# Side-chain swaps in a minibinder against a Terapinvirus head-to-tail adaptor

The binder covered a mostly helical surface of the Terapinvirus head-to-tail adaptor, where aromatic and aliphatic side chains lay among polar ones, with loops at the margins.

Target sequence: MAEAGAIEDVKDLLPAENDWTDDKIGAKLDAGRTVFGVVQNYWESQAARFHAAMDVNESGSVRSFSRLYDNALKQAEYWSSRVAKEEEDNEDPPIDHATIHLATRL

Starting minibinder, 70 residues: SMRKNRQIEAFEIMIFLIKQYDPDLTDLYARLDDLIKAFANAPDGSEEAATLYDAIDETLQEAAEKALQN

Computed backbone of the complex, before any changes:
């Protein structure tokens, strides 16, 4: 159940000019996203809107909009890293942190 | 003019998205609104419409670049 304080915490981190409603934010929190995870999802959504808008226009402005699209993705990545950091700070240490990294072959 | 309407909708969406990065570029957004109104009234396929489309595109590029700096 989403708390009113968590909805406001999300709203404080979103751009002032946003079109997400309290109900939409609350539903994302109820689905199990943290506050930072909802902000991450917001920027993923905005990146998709940039991409769709670029498909309509074939003009020479594509380069500047591609940069805004890339920035929206970087915002989403930033908030994803905040989610990971928050989880790391709030949990007991795993038995073997090095094993988690070593499981990925390079 | 269904194509023109889709182009206008895309421009308005792009302005909204740029405003999220920097809502304070009010002179540029006002210029864009004026250019879009003129574009909507220009005859389809006219030289006037093409010139206005290019001006909108250039002004959107300026707004996007300034918004990314802040």
């Amino acid at each position: 159940m989403a708390e009113a304080g968590a909805i406001e915490d999300v709203k404080d981190l979103l751009p002032a000019e946003n079109d997400w409603t309290d109900d939409k934010i609350g539903a994302k929190l109820d689905a199990g996203r943290t506050v930072f995870g909802v902000v991450q999802n917001y920027w993923e959504s905005q990146a998709a809107r940039f991409h769709a808008a670029m498909d309509v226009n074939e003009s020479g402005s594509v380069r500047s909009f591609s940069r805004l699209y890339d920035n929206a993705l970087k915002q989403a990545e930033y908030w994803s890293s905040r989610v990971a950091k928050e989880e790391e700070d709030n949990e007991d240490p795993p038995i073997d942190h090095a094993t988690i990294h070593l499981a990925t072959r390079l | 003019s269904m194509r023109k309407n889709r182009q206008i909708e895309a421009f308005e969406i792009m302005i909204f998205l740029i405003k999220q990065y920097d809502p304070d570029l009010t002179d540029l957004y006002a210029r864009l609104d004026d250019l879009i109104k003129a574009f909507a009234n220009a005859p389809d396929g006219s030289e006037e419409a093409a010139t206005l489309y290019d001006a909108i595109d250039e002004t959107l590029q300026e707004a996007a670049e300034k918004a990314l700096q802040n």

Helices 1 and 3 of the binder faced the target. All structures and outcomes here were computed, and none was measured at the bench. Each mutant was built on and compared with the baseline, meaning the best design at that point.

## L to V at position 17

Swapping L to V at position 17 yielded a binder predicted to grip the target less firmly than the baseline. In helix 1, L17 had rested against target R49 and F50. The shorter valine may have lost that reach in this background, but the mutant had no reliable bound structure to inspect. L17 stayed.

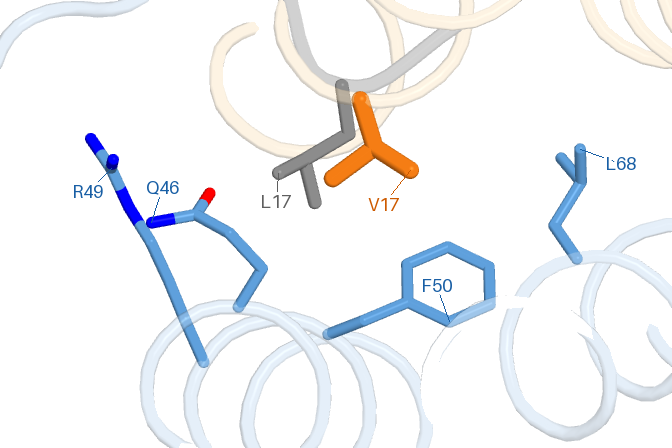
L to V at position 17, with the old side chain gray, the new one orange, and target Q46, R49, F50 and L68 blue. The close-ups each come from a single predicted structure, whose polar contacts are dashed; only those that persist from model to model count as bonds in the text.

## Q to F at position 20

The mutant carrying Q to F at position 20 was classed as strongly reducing predicted affinity. Q20, in helix 1, had touched target P15 and hydrogen-bonded to target Y42 and Q46. A phenyl ring cannot replace those bonds, which may be why no dependable binding arrangement emerged. The swap was dropped.

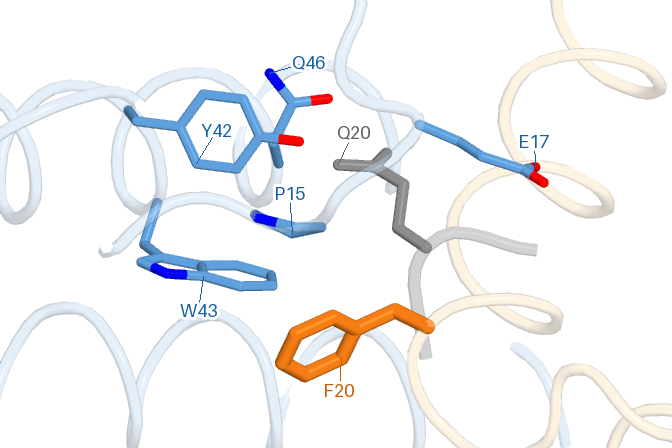
Q to F at position 20, beside target P15, Y42, W43 and Q46.

## F to N at position 11

With F to N at position 11, predicted binding held steady. Both side chains only grazed target N57 from helix 1. Binder Q7 gained a hydrogen bond to target N57 and binder M14 reached target F50, while helix 3 lost hydrogen bonds to target N57 and G60. These shifts may have cancelled out, and F11 remained.

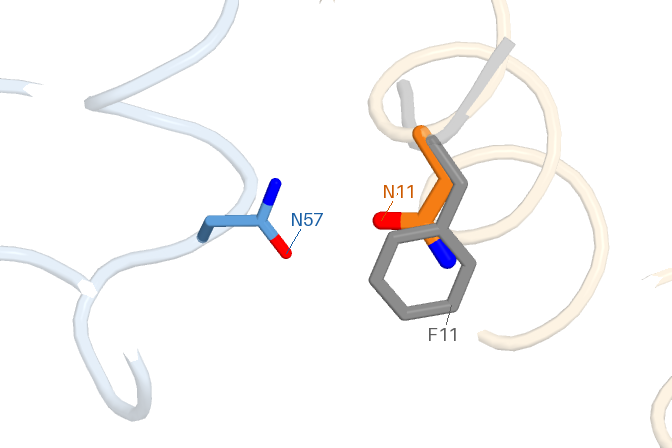
F to N at position 11, near target N57.

## Q to Y at position 20

Relative to the baseline, Q to Y at position 20 was predicted to be detrimental to binding. The mutant could not be placed on the target with confidence. Tyrosine can hydrogen-bond, but its hydroxyl sits at the end of a rigid ring and probably could not copy the glutamine's bonds to target Y42 and Q46. Q20 was kept.

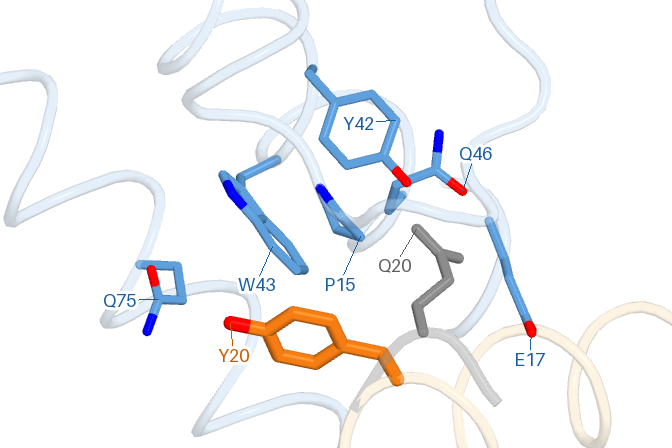
Q to Y at position 20, with target P15, Y42, Q46 and Q75.

## F to L at position 16

What F to L at position 16 did, basically, was leave modelled binding as it was. The helix 1 ring had lain against target N18, D19 and R49, whereas leucine kept only D19. Binder K19 picked up target E17. This polar margin seemed not to require a ring, but the baseline stood.

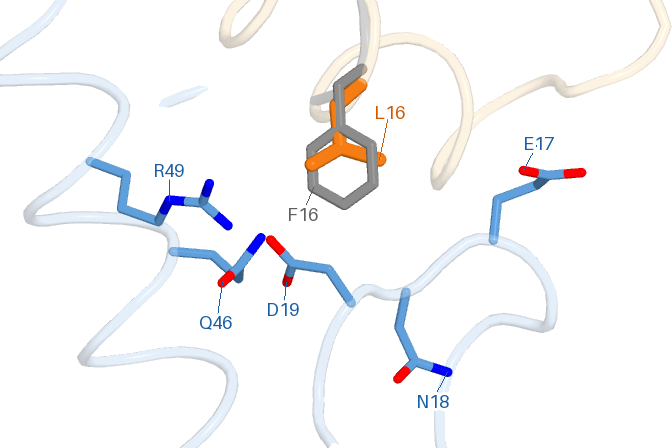
F to L at position 16, beside target E17, N18, D19 and R49.

## D to M at position 57

Swapping D to M at position 57 gave a binder expected to hold the target more firmly. In helix 3, D57 had hydrogen-bonded to target S59, S61 and the backbone of G60. Methionine gave up those bonds and settled against target N57 and F65, while binder F16 gained contact with target E17.

Covering the target's F65 ring with a flexible, nonpolar chain was plausibly worth more than bonds for which a charged aspartate had to shed water. M57 entered the baseline.

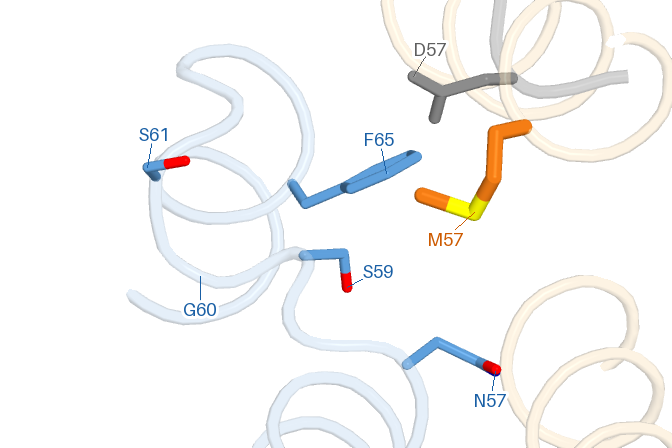
D to M at position 57, with target N57, S59, G60, S61 and F65.

## Y to F at position 21

The mutant with Y to F at position 21 was classed as greatly enhancing predicted affinity. Y21, in helix 1, had contacted target L68 and N71, with hydrogen bonds to N71 and the backbone of L68 and A72. F21 lost the bonds but nestled among target W43, L68, N71 and A72. Binder L17, E65 and L68 gained contacts with target L68, S64 and N71, respectively.

The two side chains differ by just a hydroxyl. Burying that group may have cost more than its bonds repaid, or kept the ring from seating well. F21 was carried forward alongside M57.

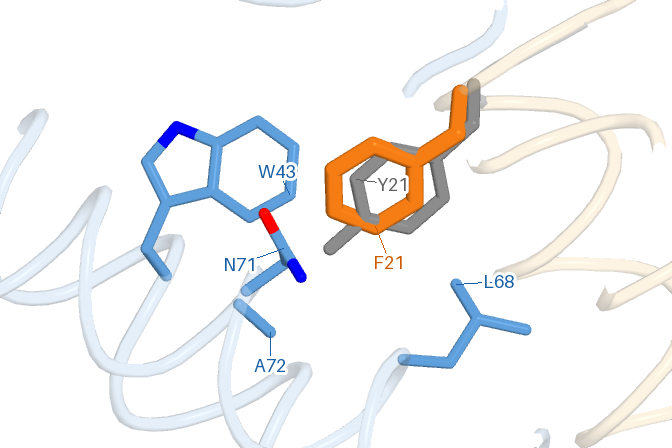
Y to F at position 21, among target W43, L68, N71 and A72.

## D to E at position 33

With D to E at position 33, computed binding was essentially unchanged. Neither acid made lasting contact with the target from helix 2, and the charge was conserved. Binder E65 lost its touch on target S64 at no evident cost. D33 stayed.

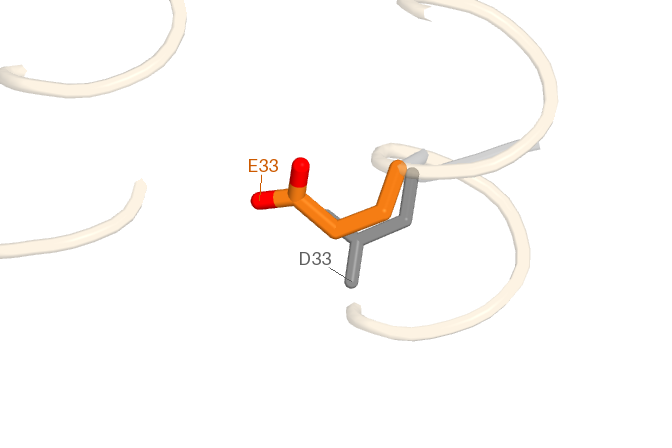
D to E at position 33, with no target residue close enough to draw.

## A to F at position 64

A to F at position 64 was predicted to be highly detrimental to binding. The helix 3 alanine had sat against target S64 and F65, while the ring met target S64, R67 and L68. Although some contacts formed elsewhere, binder L17, F21 and Q61 lost target L68, A72 and V62, respectively. The bulk probably shifted a closely fitted interface, and A64 was retained.

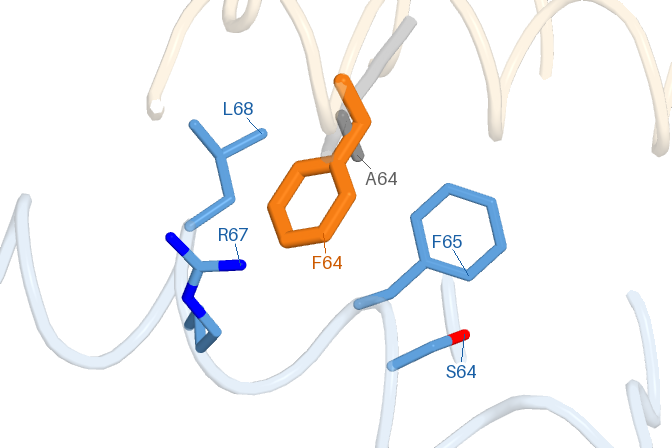
A to F at position 64, facing target S64, F65, R67 and L68.

## A to L at position 10

In essence, A to L at position 10 sharply reduced predicted binding. Both residues touched target A53 and V56 from helix 1, but the neighbours rearranged. Binder F11 lost target N57 and binder I13 lost target R49 and A53, while new contacts formed farther along the helix. Leucine may have wedged this end away from the target. A10 stayed.

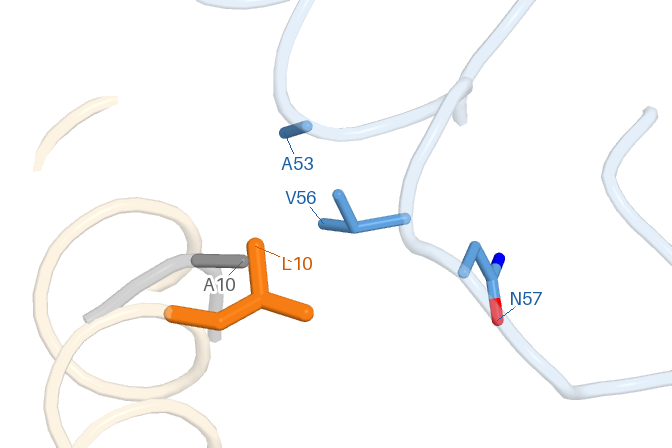
A to L at position 10, near target A53, V56 and N57.

## F to L at position 21

Swapping F to L at position 21 produced a binder with a looser predicted grip. Where the ring had engaged target W43, L68, N71 and A72, leucine merely brushed L68 and N71, and both interface helices lost other contacts. Nonpolar character seemed insufficient without the ring's size and flat face. F21 was kept.

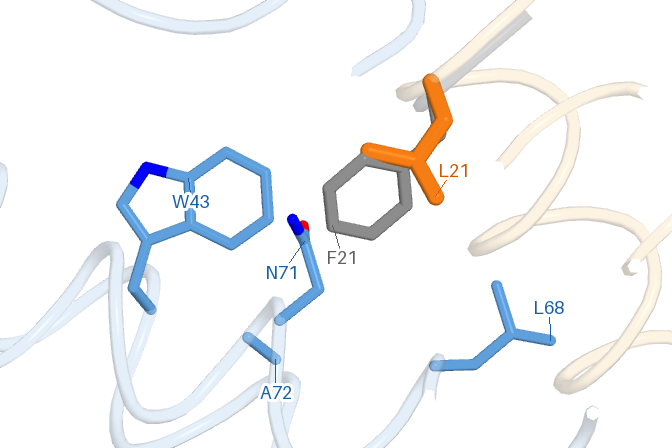
F to L at position 21, with target W43, L68, N71 and A72.

## L to Y at position 60

The mutant bearing L to Y at position 60 was classed as severely reducing computed affinity. L60, in helix 3, had leaned on target F65, and the mutant gave no trustworthy complex. A larger ring with a polar tip probably suited this nonpolar spot poorly. The swap was set aside.

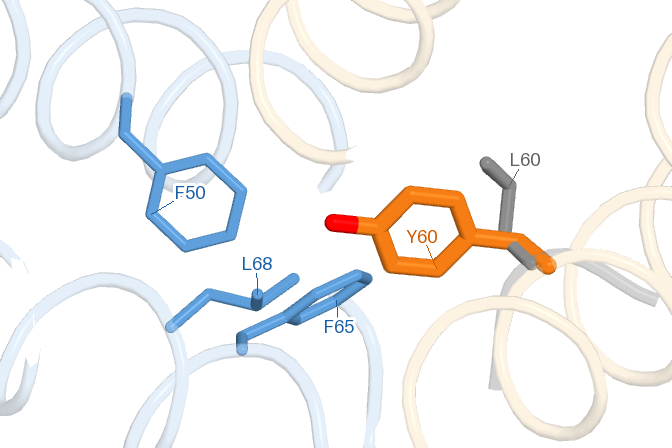
L to Y at position 60, near target F50, F65 and L68.

## L to V at position 17, alongside F21 and M57

With L to V at position 17, predicted binding improved. In this baseline the leucine had contacted target F50 and L68. Valine lay against target R49 and F50, and neighbouring binder I18 also reached target F50.

The same swap had been unfavourable in the starting design. F21 and M57 may have seated helix 1 so that a compact side chain fitted better, though their separate roles in the reversal were not tested. V17 joined them in the baseline.

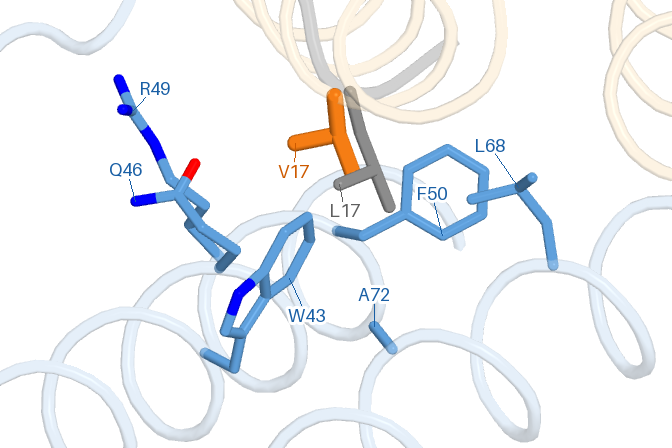
L to V at position 17, among target W43, R49, F50 and L68.

## M to I at position 2

M to I at position 2 was modelled as neutral for binding. At the start of helix 1, neither side chain had a persistent partner on the target, and no other contacts changed. M2 remained.

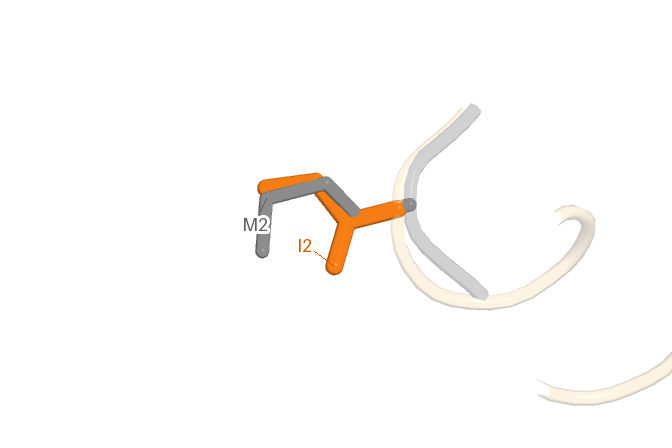
M to I at position 2, with no target residue near enough to show.

## Q to S at position 61

Basically, Q to S at position 61 left expected binding where it was. The helix 3 glutamine had rested on target V62 and F65. Serine kept F65 and exchanged the V62 contact for a hydrogen bond to target S64, apparently an even trade. The baseline kept Q61.

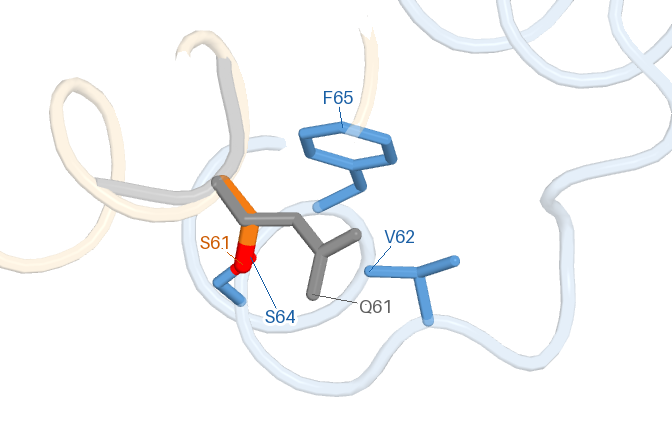
Q to S at position 61, beside target V62, S64 and F65.

## I to V at position 18

Swapping I to V at position 18 yielded a binder predicted to grip about as firmly as the baseline. I18 had spanned target F50 and L68 from helix 1, and valine, one carbon smaller, reached only L68. Binder V17 lost target R49 and binder M57 lost target N57. These losses seemed tolerable, but the swap was not adopted.

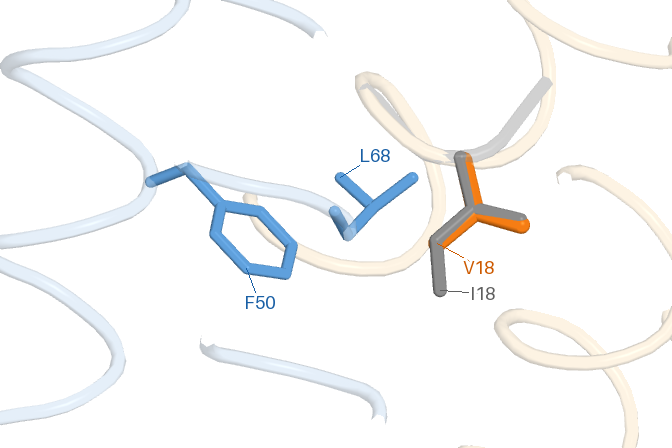
I to V at position 18, with target F50 and L68.

## F to L at position 16, alongside V17, F21 and M57

The mutant with F to L at position 16 was again classed as neutral for predicted affinity. Contact with target E17, N18 and D19 shrank to D19 alone, and binder V17 lost target R49. Binder K19 once more reached target E17, perhaps compensating. F16 stayed.

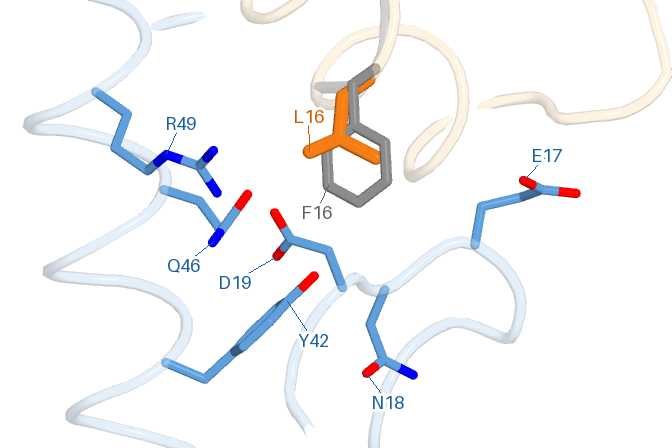
F to L at position 16, near target E17, N18, D19 and R49.

## F to S at position 11

With F to S at position 11, modelled binding weakened greatly. F11 had lain against target N57, and the mutant had no convincing placement. Serine is small and favours helices poorly, but asparagine, also polar and a poor helix former, had been tolerated in the starting design. The background may have mattered, though the contacts did not explain so large a drop. F11 was retained.

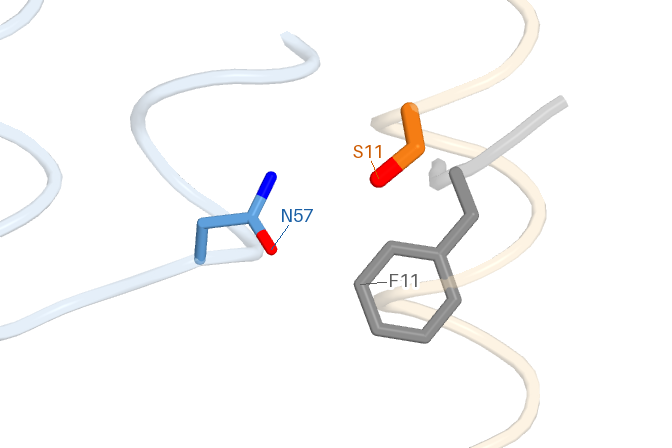
F to S at position 11, beside target N57.

## L to F at position 60

Relative to the baseline, L to F at position 60 was expected to be detrimental to binding. The ring still met target F65, as leucine had, but binder M57 lost target N57. Taken with the tyrosine mutant, this suggested that an aromatic side chain was too bulky or rigid here. L60 stayed.

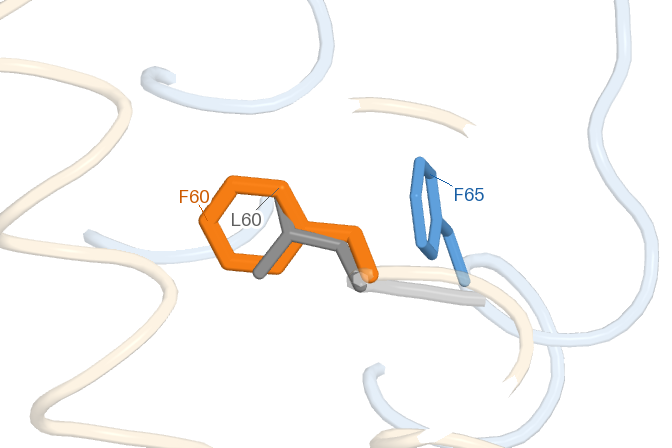
L to F at position 60, with target F65.

## The best design and what the target wanted

The best design combined D to M at position 57, Y to F at position 21 and L to V at position 17. It was predicted to bind far better than the start, with a confidently modelled interface.

Final sequence: SMRKNRQIEAFEIMIFVIKQFDPDLTDLYARLDDLIKAFANAPDGSEEAATLYDAIMETLQEAAEKALQN

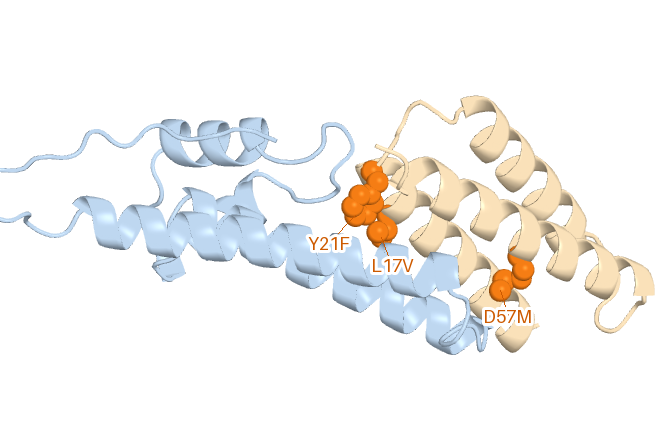
The whole final complex, with the target pale blue, the binder pale orange and the side chains that differ from the start as orange spheres.

The predictions favoured well-fitted nonpolar cover over target W43, F50, F65 and L68. On the binder, that meant a ring without a hydroxyl at position 21, methionine over aspartate at 57, and leucine at 60. Valine was preferred at 17 once F21 and M57 were present. Binder M14 and I18 completed this surface, although M14 was never varied.

Around that centre, the predictions favoured small alanines at binder positions 10 and 64, and a glutamine at 20 able to hydrogen-bond to target Y42. Positions 2, 16, 18, 33 and 61 accepted the swaps tried without benefit. The choices to avoid were added bulk at 10 or 64, aromatic rings at 20 or 60, leucine at 21, and serine at 11.